Substitutions in an antibody Fv against an NADH:ubiquinone oxidoreductase subunit

The target is the NADH:ubiquinone oxidoreductase 24 kD subunit of Desulfomonile tiedjei, or possibly one domain of it.

Target sequence: MRVITVCVGSACHLKGSHEIIDYFKKAIKDARLDSEVELKGTFCMDKCTEGVNILIDEDPFHASSVDDAHQIFQTEILQKRK

Starting antibody Fv, numbered sequentially along each chain: VH: QVQLQESGPGLVKPSETLSLTCTVSGGSDSEGYSLWGWIRQPPGKGLEWIGSISEQELLFYNPSLKSRVTISVDTSKNQFSLKMNSMTAADTAVYYCARAQQLPDKSTGRPTDFPIAYWGQGTLVTVSS VL: QSALTQPPSVSGAPGQRVAISCTGSSANIGGGYDVHWYQQLPRTAPKLLIYGNSNRPSGVPDRFSGSQSGTSASLVITGLQPEDEADYFCQSVDKDLQAQVFGTGTKVTVL

The two are predicted to dock like this:
Amino acid sequence: MRVITVCVGSACHLKGSHEIIDYFKKAIKDARLDSEVELKGTFCMDKCTEGVNILIDEDPFHASSVDDAHQIFQTEILQKRK
Amino acid sequence: QVQLQESGPGLVKPSETLSLTCTVSGGSDSEGYSLWGWIRQPPGKGLEWIGSISEQELLFYNPSLKSRVTISVDTSKNQFSLKMNSMTAADTAVYYCARAQQLPDKSTGRPTDFPIAYWGQGTLVTVSS
Amino acid sequence: QSALTQPPSVSGAPGQRVAISCTGSSANIGGGYDVHWYQQLPRTAPKLLIYGNSNRPSGVPDRFSGSQSGTSASLVITGLQPEDEADYFCQSVDKDLQAQVFGTGTKVTVL
Repeated sequence: MRVITVCVGSACHLKGSHEIIDYFKKAIKDARLDSEVELKGTFCMDKCTEGVNILIDEDPFHASSVDDAHQIFQTEILQKRK
Repeated sequence: QVQLQESGPGLVKPSETLSLTCTVSGGSDSEGYSLWGWIRQPPGKGLEWIGSISEQELLFYNPSLKSRVTISVDTSKNQFSLKMNSMTAADTAVYYCARAQQLPDKSTGRPTDFPIAYWGQGTLVTVSS
Repeated sequence: QSALTQPPSVSGAPGQRVAISCTGSSANIGGGYDVHWYQQLPRTAPKLLIYGNSNRPSGVPDRFSGSQSGTSASLVITGLQPEDEADYFCQSVDKDLQAQVFGTGTKVTVL
């Protein structure tokens, strides 16, 4: 089970987090990974100034747009799929 | 406007599972991204956040409890639920369902850290043999 | 140990000013996470009193005010009224505990 965690906390950069969450939900469904990838939320992460904070399992990433989230999903989920 | 009502058993035996449901009623309100959640208060003591589920069904669990807690939503019934396994006497508390929102700061407009604007009336759950 | 510490009780005569401290750390208030305050009247659910450090929801009297500095926050009640006798809780997010955390609570007694 792979885990995507998206921060929705108070860093004042969260205006786009709901769009990024919607992207990940659709991406998981479209790739038929519903039983292999879990999408979780958090409001407790360091350094929210670099965009929406994301964890892929325990590895940190940042996304300022849906395009960034798409790149993260491609490189960390789809290209690492076994 | 938004109203929350807990329902479920008031008595649970040790080692068994607590199951509570929160029914959401009233008009819609668009004052920010919402988390729907559970908070408990042992009699005469303080408040402890248990966990929440977002409008997009993201799950948030208190790590100290997450091994025992499941939160789910039934959007067709406007309900969300708490299940808590392996109950002990230490779990005796009033259980509240709640709605937290990223209410905007009045001076800057920024979303704030999920103040809990709506609380149910609470339901006492006693764990006793 | 609680992540947010409050005095167990404070008291004042009607019309006086009382202040309730909420002492946190760099993991919560000092990390830039908002402080919210709740009033809990006897045998009732908590009610949101102050959010985002200093904002008053509609219906909350202006004698209630909140502030934050460093790793601590304060709730001030001016013009204390008998109906203000209640328990008051602060709340924030703690990044080390990965949780929403509530303060230890303060009972306000009106003399």

All structures and binding effects here are computed, not measured, and may be mistaken.

The first trial combines heavy-chain Phe60Ser, in CDR-H2, with light-chain Asp94Thr, in CDR-L3. In short, the prediction is worse binding. Heavy-chain Phe60 lies against target Val8, Gly41, Thr42 and Phe43, whereas light-chain Asp94 has no stable contact. The variant cannot be placed reliably on the target, so its contacts are unknown. A small polar serine may cover this largely nonpolar patch poorly. The starting sequence remains the working design.

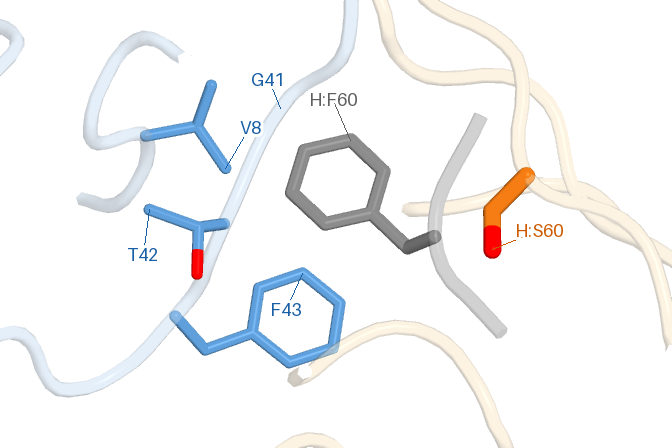
Heavy-chain Phe60Ser, with the old side chain in gray, the new one in orange, and target Val8, Gly41, Thr42 and Phe43 in blue. Here and below, any dashes link polar atoms that lie close in one sampled model; the text goes by what most predictions agree on, which may be fewer bonds.

Trial 2 pairs heavy-chain Phe60Leu with light-chain Gln98Asp, in CDR-L3. In terms of binding, the variant is predicted to be improved. The leucine lets go of target Val8 but still covers Gly41, Thr42 and Phe43. Light-chain position 98 exchanges a hydrogen bond to the backbone of target Cys44 for bonds to Thr42 and the Phe43 backbone. A carboxylate suits hydroxyl and amide donors, which may explain the gain, although either substitution could be responsible. Both enter the working design.

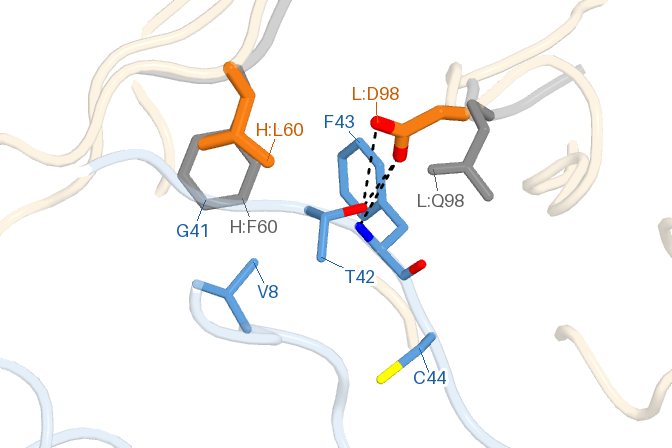
Heavy-chain Phe60Leu and light-chain Gln98Asp with target Val8, Gly41, Thr42, Phe43 and Cys44.

Trial 3 tests heavy-chain Leu58Met, in CDR-H2. The computed outcome for engagement of the target is a loss. The leucine rests against target Ile21, Leu39, Lys40 and Gly41, where a helix meets a strand. Methionine reaches target Val6 but gives up Gly41. Since both side chains are hydrophobic, the site seems to prefer the branched shape of leucine to a longer, more flexible chain. Leucine is retained.

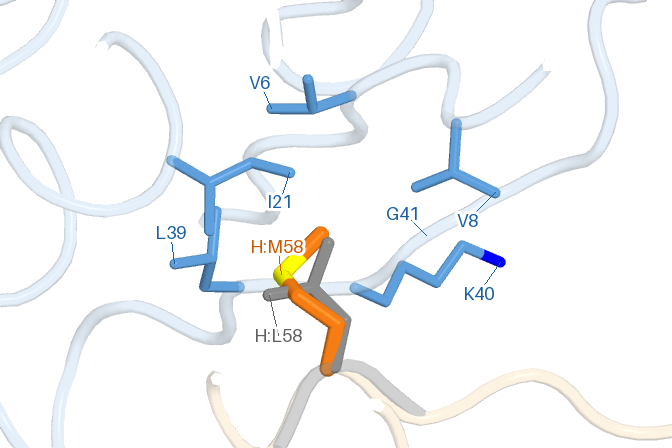
Heavy-chain Leu58Met among target Val6, Val8, Ile21, Leu39, Lys40 and Gly41.

Trial 4 introduces heavy-chain Thr112Val, in CDR-H3. The modelled interaction gains strength over the working design. The threonine only grazes target Ser10, and valine makes no lasting contact. Nearby, heavy-chain Asp113 settles against target Gly9 and Ser10, heavy-chain Gln102 leaves target His13 and bonds to Ser10, and heavy-chain Pro111 loses its backbone bond to that serine. Replacing a hydroxyl with a methyl group may therefore act indirectly, by adjusting the loop. Valine is carried forward.

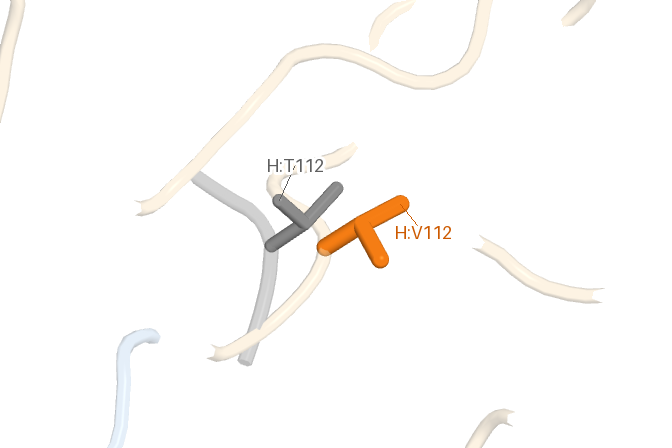
Heavy-chain Thr112Val, with no target residue near enough to be drawn.

Trial 5 combines heavy-chain Leu35Tyr, in CDR-H1, with heavy-chain Pro111His, in CDR-H3. Modelled in complex with the target, the variant seems about the same as a binder. The leucine contacts target Val8 and Phe43, while tyrosine only brushes Val8 and Gly9. Histidine replaces the proline's contacts with target Ser10 and Leu14 by a backbone hydrogen bond to Ser10, to which heavy-chain Gln102 no longer bonds. Gains and losses may cancel, and neither substitution is kept.

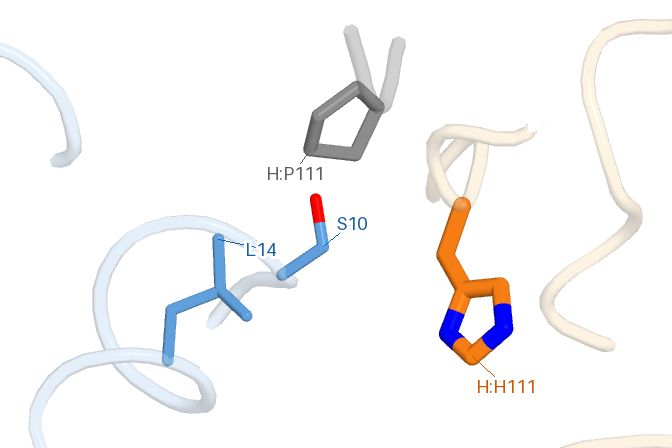
Heavy-chain Pro111His beside target Ser10 and Leu14.

Trial 6 makes the heavy-chain substitutions Leu60Thr and Phe114Pro, the latter in CDR-H3. In brief, far worse binding is expected. In the working design the leucine spans target Val8, Gly41, Thr42 and Phe43, of which threonine keeps only Gly41 and Phe43. Proline loses the phenylalanine's contact with target Val8, and heavy-chain Gln56 loses its hydrogen bonds to target His18 and Asp22. Uncovering the hydrophobic valine is a plausible cost of both substitutions, which are discarded.

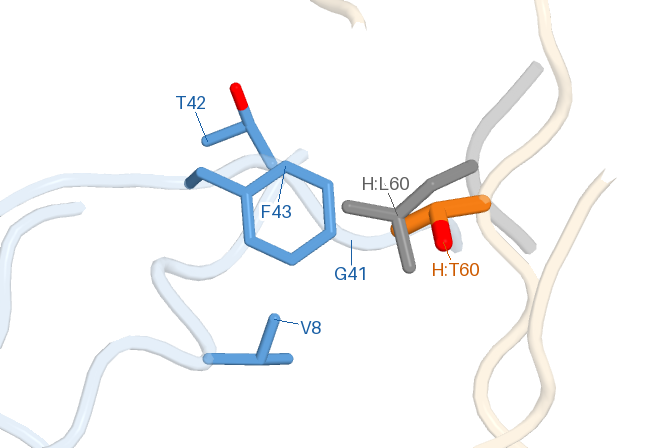
Heavy-chain Leu60Thr with target Val8, Gly41, Thr42 and Phe43.

Trial 7 pairs heavy-chain Leu58Phe with heavy-chain Asp113Gly, in CDR-H3. Predicted binding is severely impaired. Phenylalanine adds target Val6 and Val8 to the leucine's contacts, but the backbone hydrogen bond between neighboring heavy-chain Leu59 and target Gly41 disappears. Glycine forfeits the aspartate's bonds to the side chain and backbone of target Ser10. The ring may wedge the backbones apart while CDR-H3 loses an anchor, though the effects cannot be separated. The working design stands.

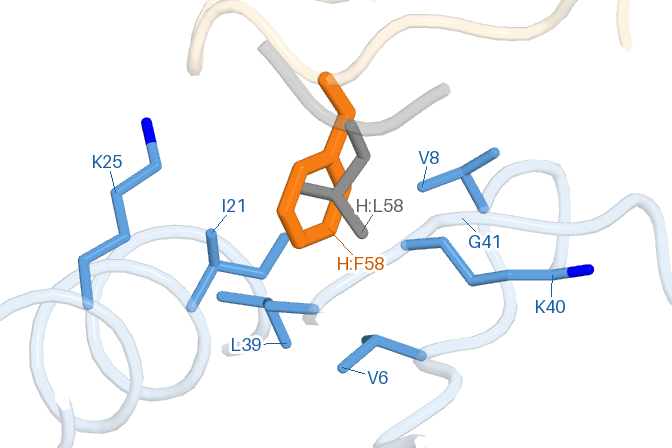
Heavy-chain Leu58Phe among target Val6, Val8, Ile21, Leu39, Lys40 and Gly41.

Trial 8 combines heavy-chain Tyr33Asn, in CDR-H1, with light-chain Val93Phe and Gln100Val, in CDR-L3. The predicted result is a loss of target engagement. The tyrosine contacts target Val8 and His13 and bonds to the Val8 backbone, whereas the shorter asparagine reaches only His13. Both new light-chain residues still meet target Phe43, but heavy-chain framework residue Trp49 no longer does, perhaps through crowding. New salt bridges to target Glu38 and Lys40 apparently do not compensate, and the set is dropped.

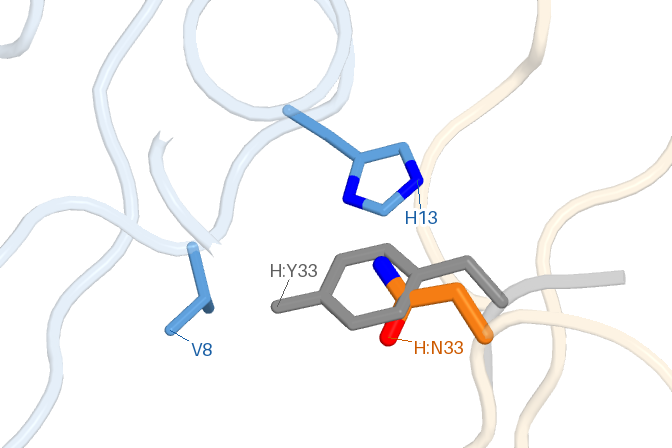
Heavy-chain Tyr33Asn beside target Val8 and His13.

Trial 9 introduces heavy-chain Leu59Glu, in CDR-H2, and heavy-chain Asp113Leu. The computed interaction loses much strength against the working design. With glutamate, position 59 only skims target Lys40 and Gly41 and lacks its backbone hydrogen bond to Gly41. Leucine at position 113 still touches target Gly9 but has no polar group to offer Ser10. Losing hydrogen bonds in separate loops probably accounts for the decline. Neither substitution is retained.

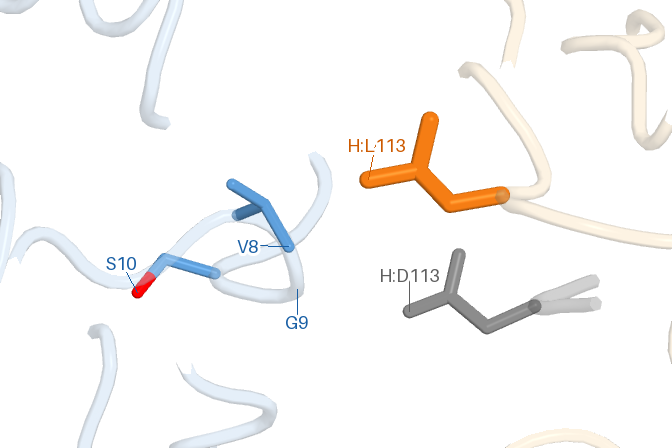
Heavy-chain Asp113Leu with target Val8, Gly9 and Ser10.

Trial 10 tests heavy-chain Leu60Trp with light-chain Val93Trp and Gln100Ile. In the modelled complex, the variant appears to be a weaker binder. Both tryptophans meet target Phe43, but position 60 loses target Thr42, and isoleucine lacks the glutamine's contact with Phe43. Heavy-chain Trp49 also parts from that ring, and the backbone bond between heavy-chain Leu59 and target Gly41 breaks. The indoles may be too bulky here, and the working design is unchanged.

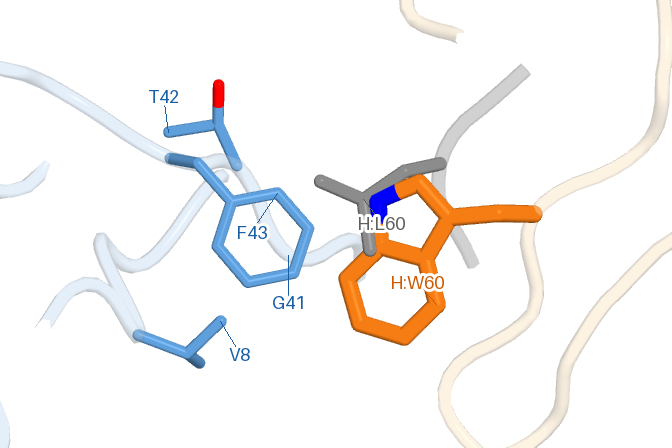
Heavy-chain Leu60Trp with target Val8, Gly41, Thr42 and Phe43.

Trial 11 combines heavy-chain Asp113Pro with light-chain Asp98Asn and Gln100Met. Put briefly, the prediction is far worse binding. Asparagine preserves the hydrogen bonds to target Thr42 and the Phe43 backbone, and methionine stays against Phe43. Proline, however, loses the aspartate's hold on target Gly9 and Ser10, and heavy-chain Gln56 stops bonding to target His18 and Asp22. The contacts point toward position 113 without isolating it. None of these substitutions is kept.

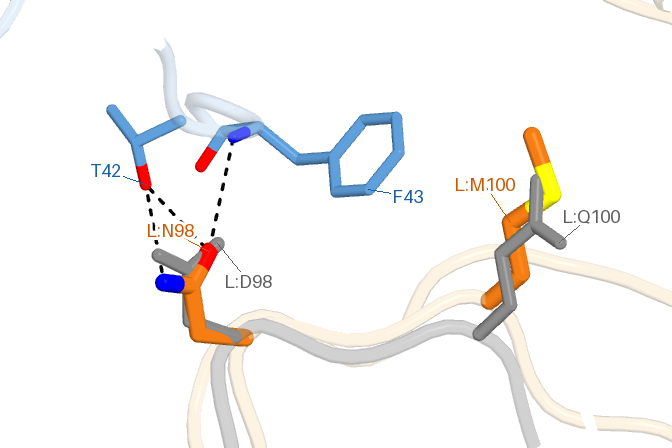
Light-chain Asp98Asn and Gln100Met beside target Thr42 and Phe43.

Trial 12 pairs heavy-chain Gln56Leu, in CDR-H2, with light-chain Val93Met. Binding is expected to be greatly impaired. Leucine still lies against target His18 and Ile21 and keeps the backbone bond to Lys25, but cannot reproduce the glutamine's hydrogen bonds to Asp22 and the His18 backbone. Methionine contacts target Phe43 as valine does, while light-chain Asp98 loses its bond to that residue. Nonpolar contact alone may be insufficient along this target helix. The pair is set aside.

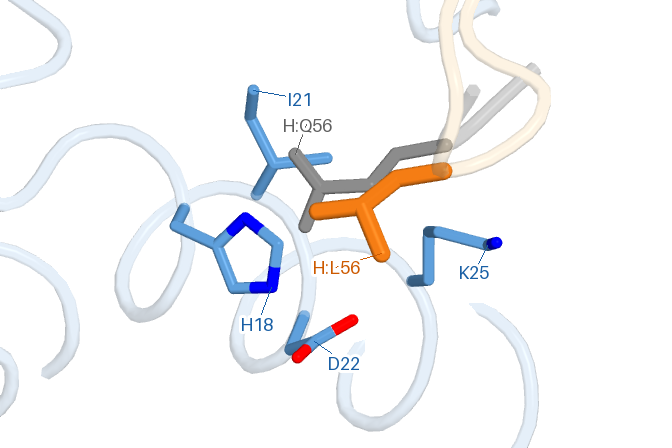
Heavy-chain Gln56Leu with target His18, Ile21, Asp22 and Lys25.

Trial 13 tests light-chain Ala99Lys, in CDR-L3. The computed outcome for target engagement is essentially no change. Alanine and lysine both make only glancing contact with target Phe43. The position seems peripheral enough to accept a long, charged side chain without benefiting from it. Alanine stays.

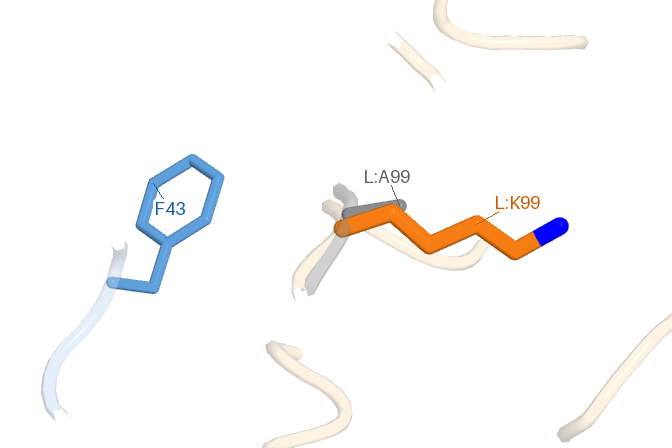
Light-chain Ala99Lys beside target Phe43.

Trial 14 combines heavy-chain Glu55Asp and Gln102Arg with light-chain Asp34Ala. The predicted interaction is stronger than that of the working design. Heavy-chain position 55, in CDR-H2, and light-chain position 34, in CDR-L1, have no persistent target contact before or after. In CDR-H3, arginine gives up the glutamine's hydrogen bond to target Ser10 but lies along Ser10 and His13, bonding to His13 and the Val8 backbone. Its reach and guanidinium donors offer a likely explanation, although the other substitutions may contribute indirectly. All three join the working design.

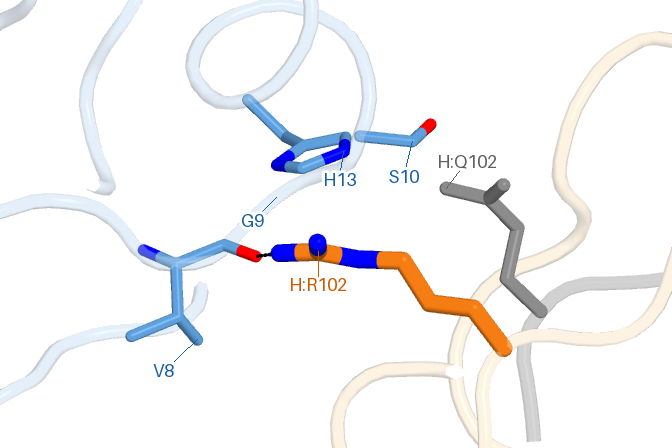
Heavy-chain Gln102Arg with target Val8, Gly9, Ser10 and His13.

Trial 15 introduces heavy-chain Tyr33Arg and Gln56Ser with light-chain Ala99Gly. Modelled with the target, this variant seems a much weaker binder. The tyrosine now rests against target His18, and arginine finds no stable contact in its place. Serine keeps only the backbone bond to target Lys25, apparently being too short for His18, Ile21 and Asp22. Glycine, like alanine, hardly meets target Phe43. A reduced hold on the helix is the probable cause, and the substitutions are discarded.

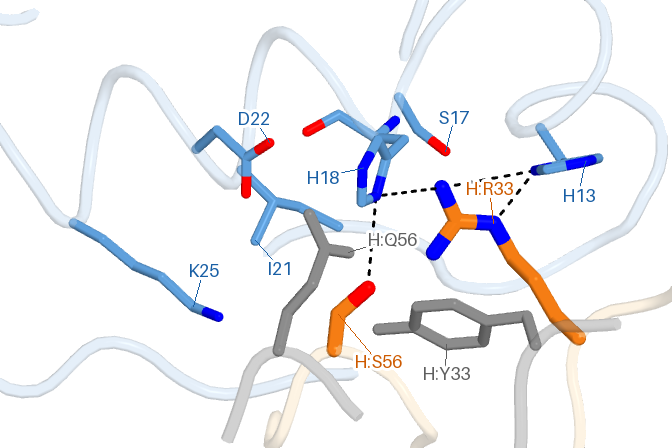
Heavy-chain Gln56Ser and Tyr33Arg with target His13, Ser17, His18, Ile21, Asp22 and Lys25.

Trial 16 combines heavy-chain Leu58Asn and Phe114Trp with light-chain Ala99Ile. In short, binding is predicted to be far worse. Asparagine retains target Ile21 and Lys40 but loses Leu39 and Gly41. Tryptophan keeps target Val8 and adds Phe43, which isoleucine only brushes, as alanine does. A polar amide in the leucine's hydrophobic site may be costly, and the larger ring could also fit poorly despite its added contact. The working design stands.

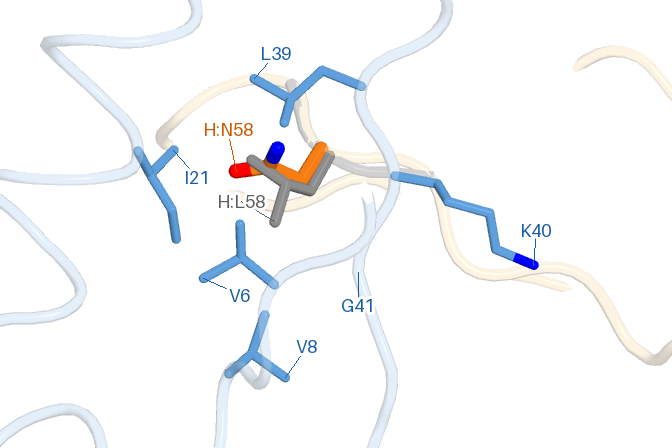
Heavy-chain Leu58Asn among target Val6, Val8, Ile21, Leu39, Lys40 and Gly41.

Trial 17 pairs heavy-chain Tyr33Leu with light-chain Asp94Met. In computed binding, the variant is impaired. Leucine contacts target Val8 instead of His18, and light-chain position 94 still makes no consistent contact. Heavy-chain Gln56 loses its backbone bond to target Lys25, while heavy-chain Leu59 gains one to target Leu39. These mixed changes do not clearly explain the result. Neither substitution is kept.

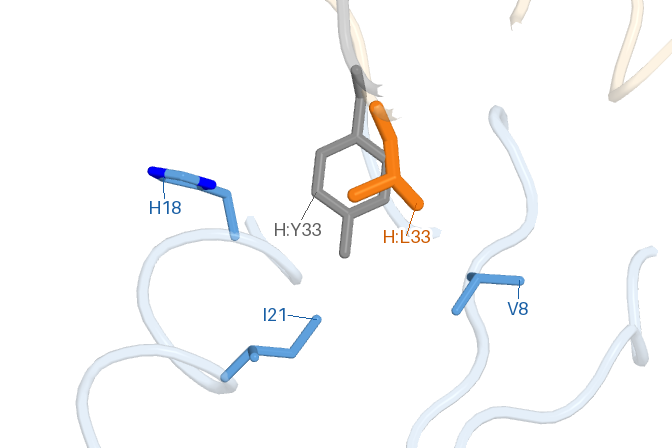
Heavy-chain Tyr33Leu with target Val8, His18 and Ile21.

The best design overall is that of trial 14, carrying heavy-chain Glu55Asp, Phe60Leu, Gln102Arg and Thr112Val with light-chain Asp34Ala and Gln98Asp. It is predicted to bind far better than the starting Fv, with moderate confidence in the modelled interface.

Final sequence: VH: QVQLQESGPGLVKPSETLSLTCTVSGGSDSEGYSLWGWIRQPPGKGLEWIGSISDQELLLYNPSLKSRVTISVDTSKNQFSLKMNSMTAADTAVYYCARAQRLPDKSTGRPVDFPIAYWGQGTLVTVSS VL: QSALTQPPSVSGAPGQRVAISCTGSSANIGGGYAVHWYQQLPRTAPKLLIYGNSNRPSGVPDRFSGSQSGTSASLVITGLQPEDEADYFCQSVDKDLDAQVFGTGTKVTVL

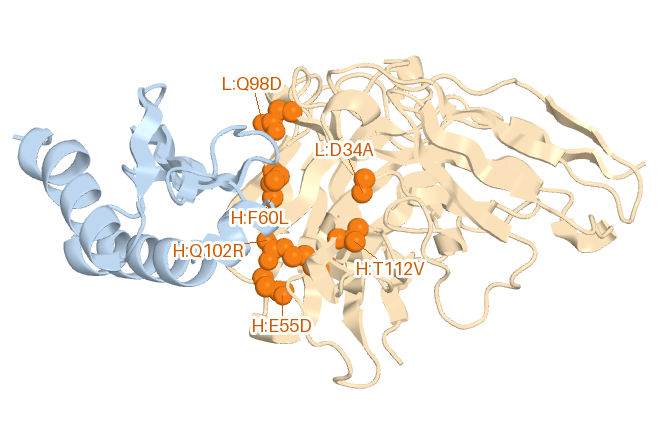
The whole final complex, with the target in pale blue, the binder in pale orange and the side chains that differ from the start as orange spheres.

Along the target segment from Leu39 to Phe43, the predictions favor medium-sized hydrophobic side chains: leucine at heavy-chain positions 58 and 60, flanking the backbone bond from heavy-chain Leu59 to target Gly41. Target Phe43 is also surrounded by heavy-chain Leu35 and Trp49 and light-chain Val93 and Gln100, while heavy-chain Phe114 and Tyr33 cover target Val8 and His18, respectively.

Around this core, the predictions favor specific polar partners. These are heavy-chain Gln56 for target His18 and Asp22, heavy-chain Asp113 for target Ser10, heavy-chain Arg102 for target His13 and the Val8 backbone, and light-chain Asp98 for target Thr42 and the Phe43 backbone. Light-chain Lys95, never varied, forms a salt bridge with target Asp46. Valine is preferred to threonine at heavy-chain position 112, apparently through its effect on neighboring residues.

The predictions disfavor removing the hydrogen-bonding groups of heavy-chain Gln56 and Asp113, replacing heavy-chain Tyr33, Leu58 or Phe114, placing a small polar residue or tryptophan at heavy-chain position 60, and enlarging light-chain Val93. Only the preferences at heavy-chain positions 58 and 112 have support from single substitutions, and the rest are inferred from combinations.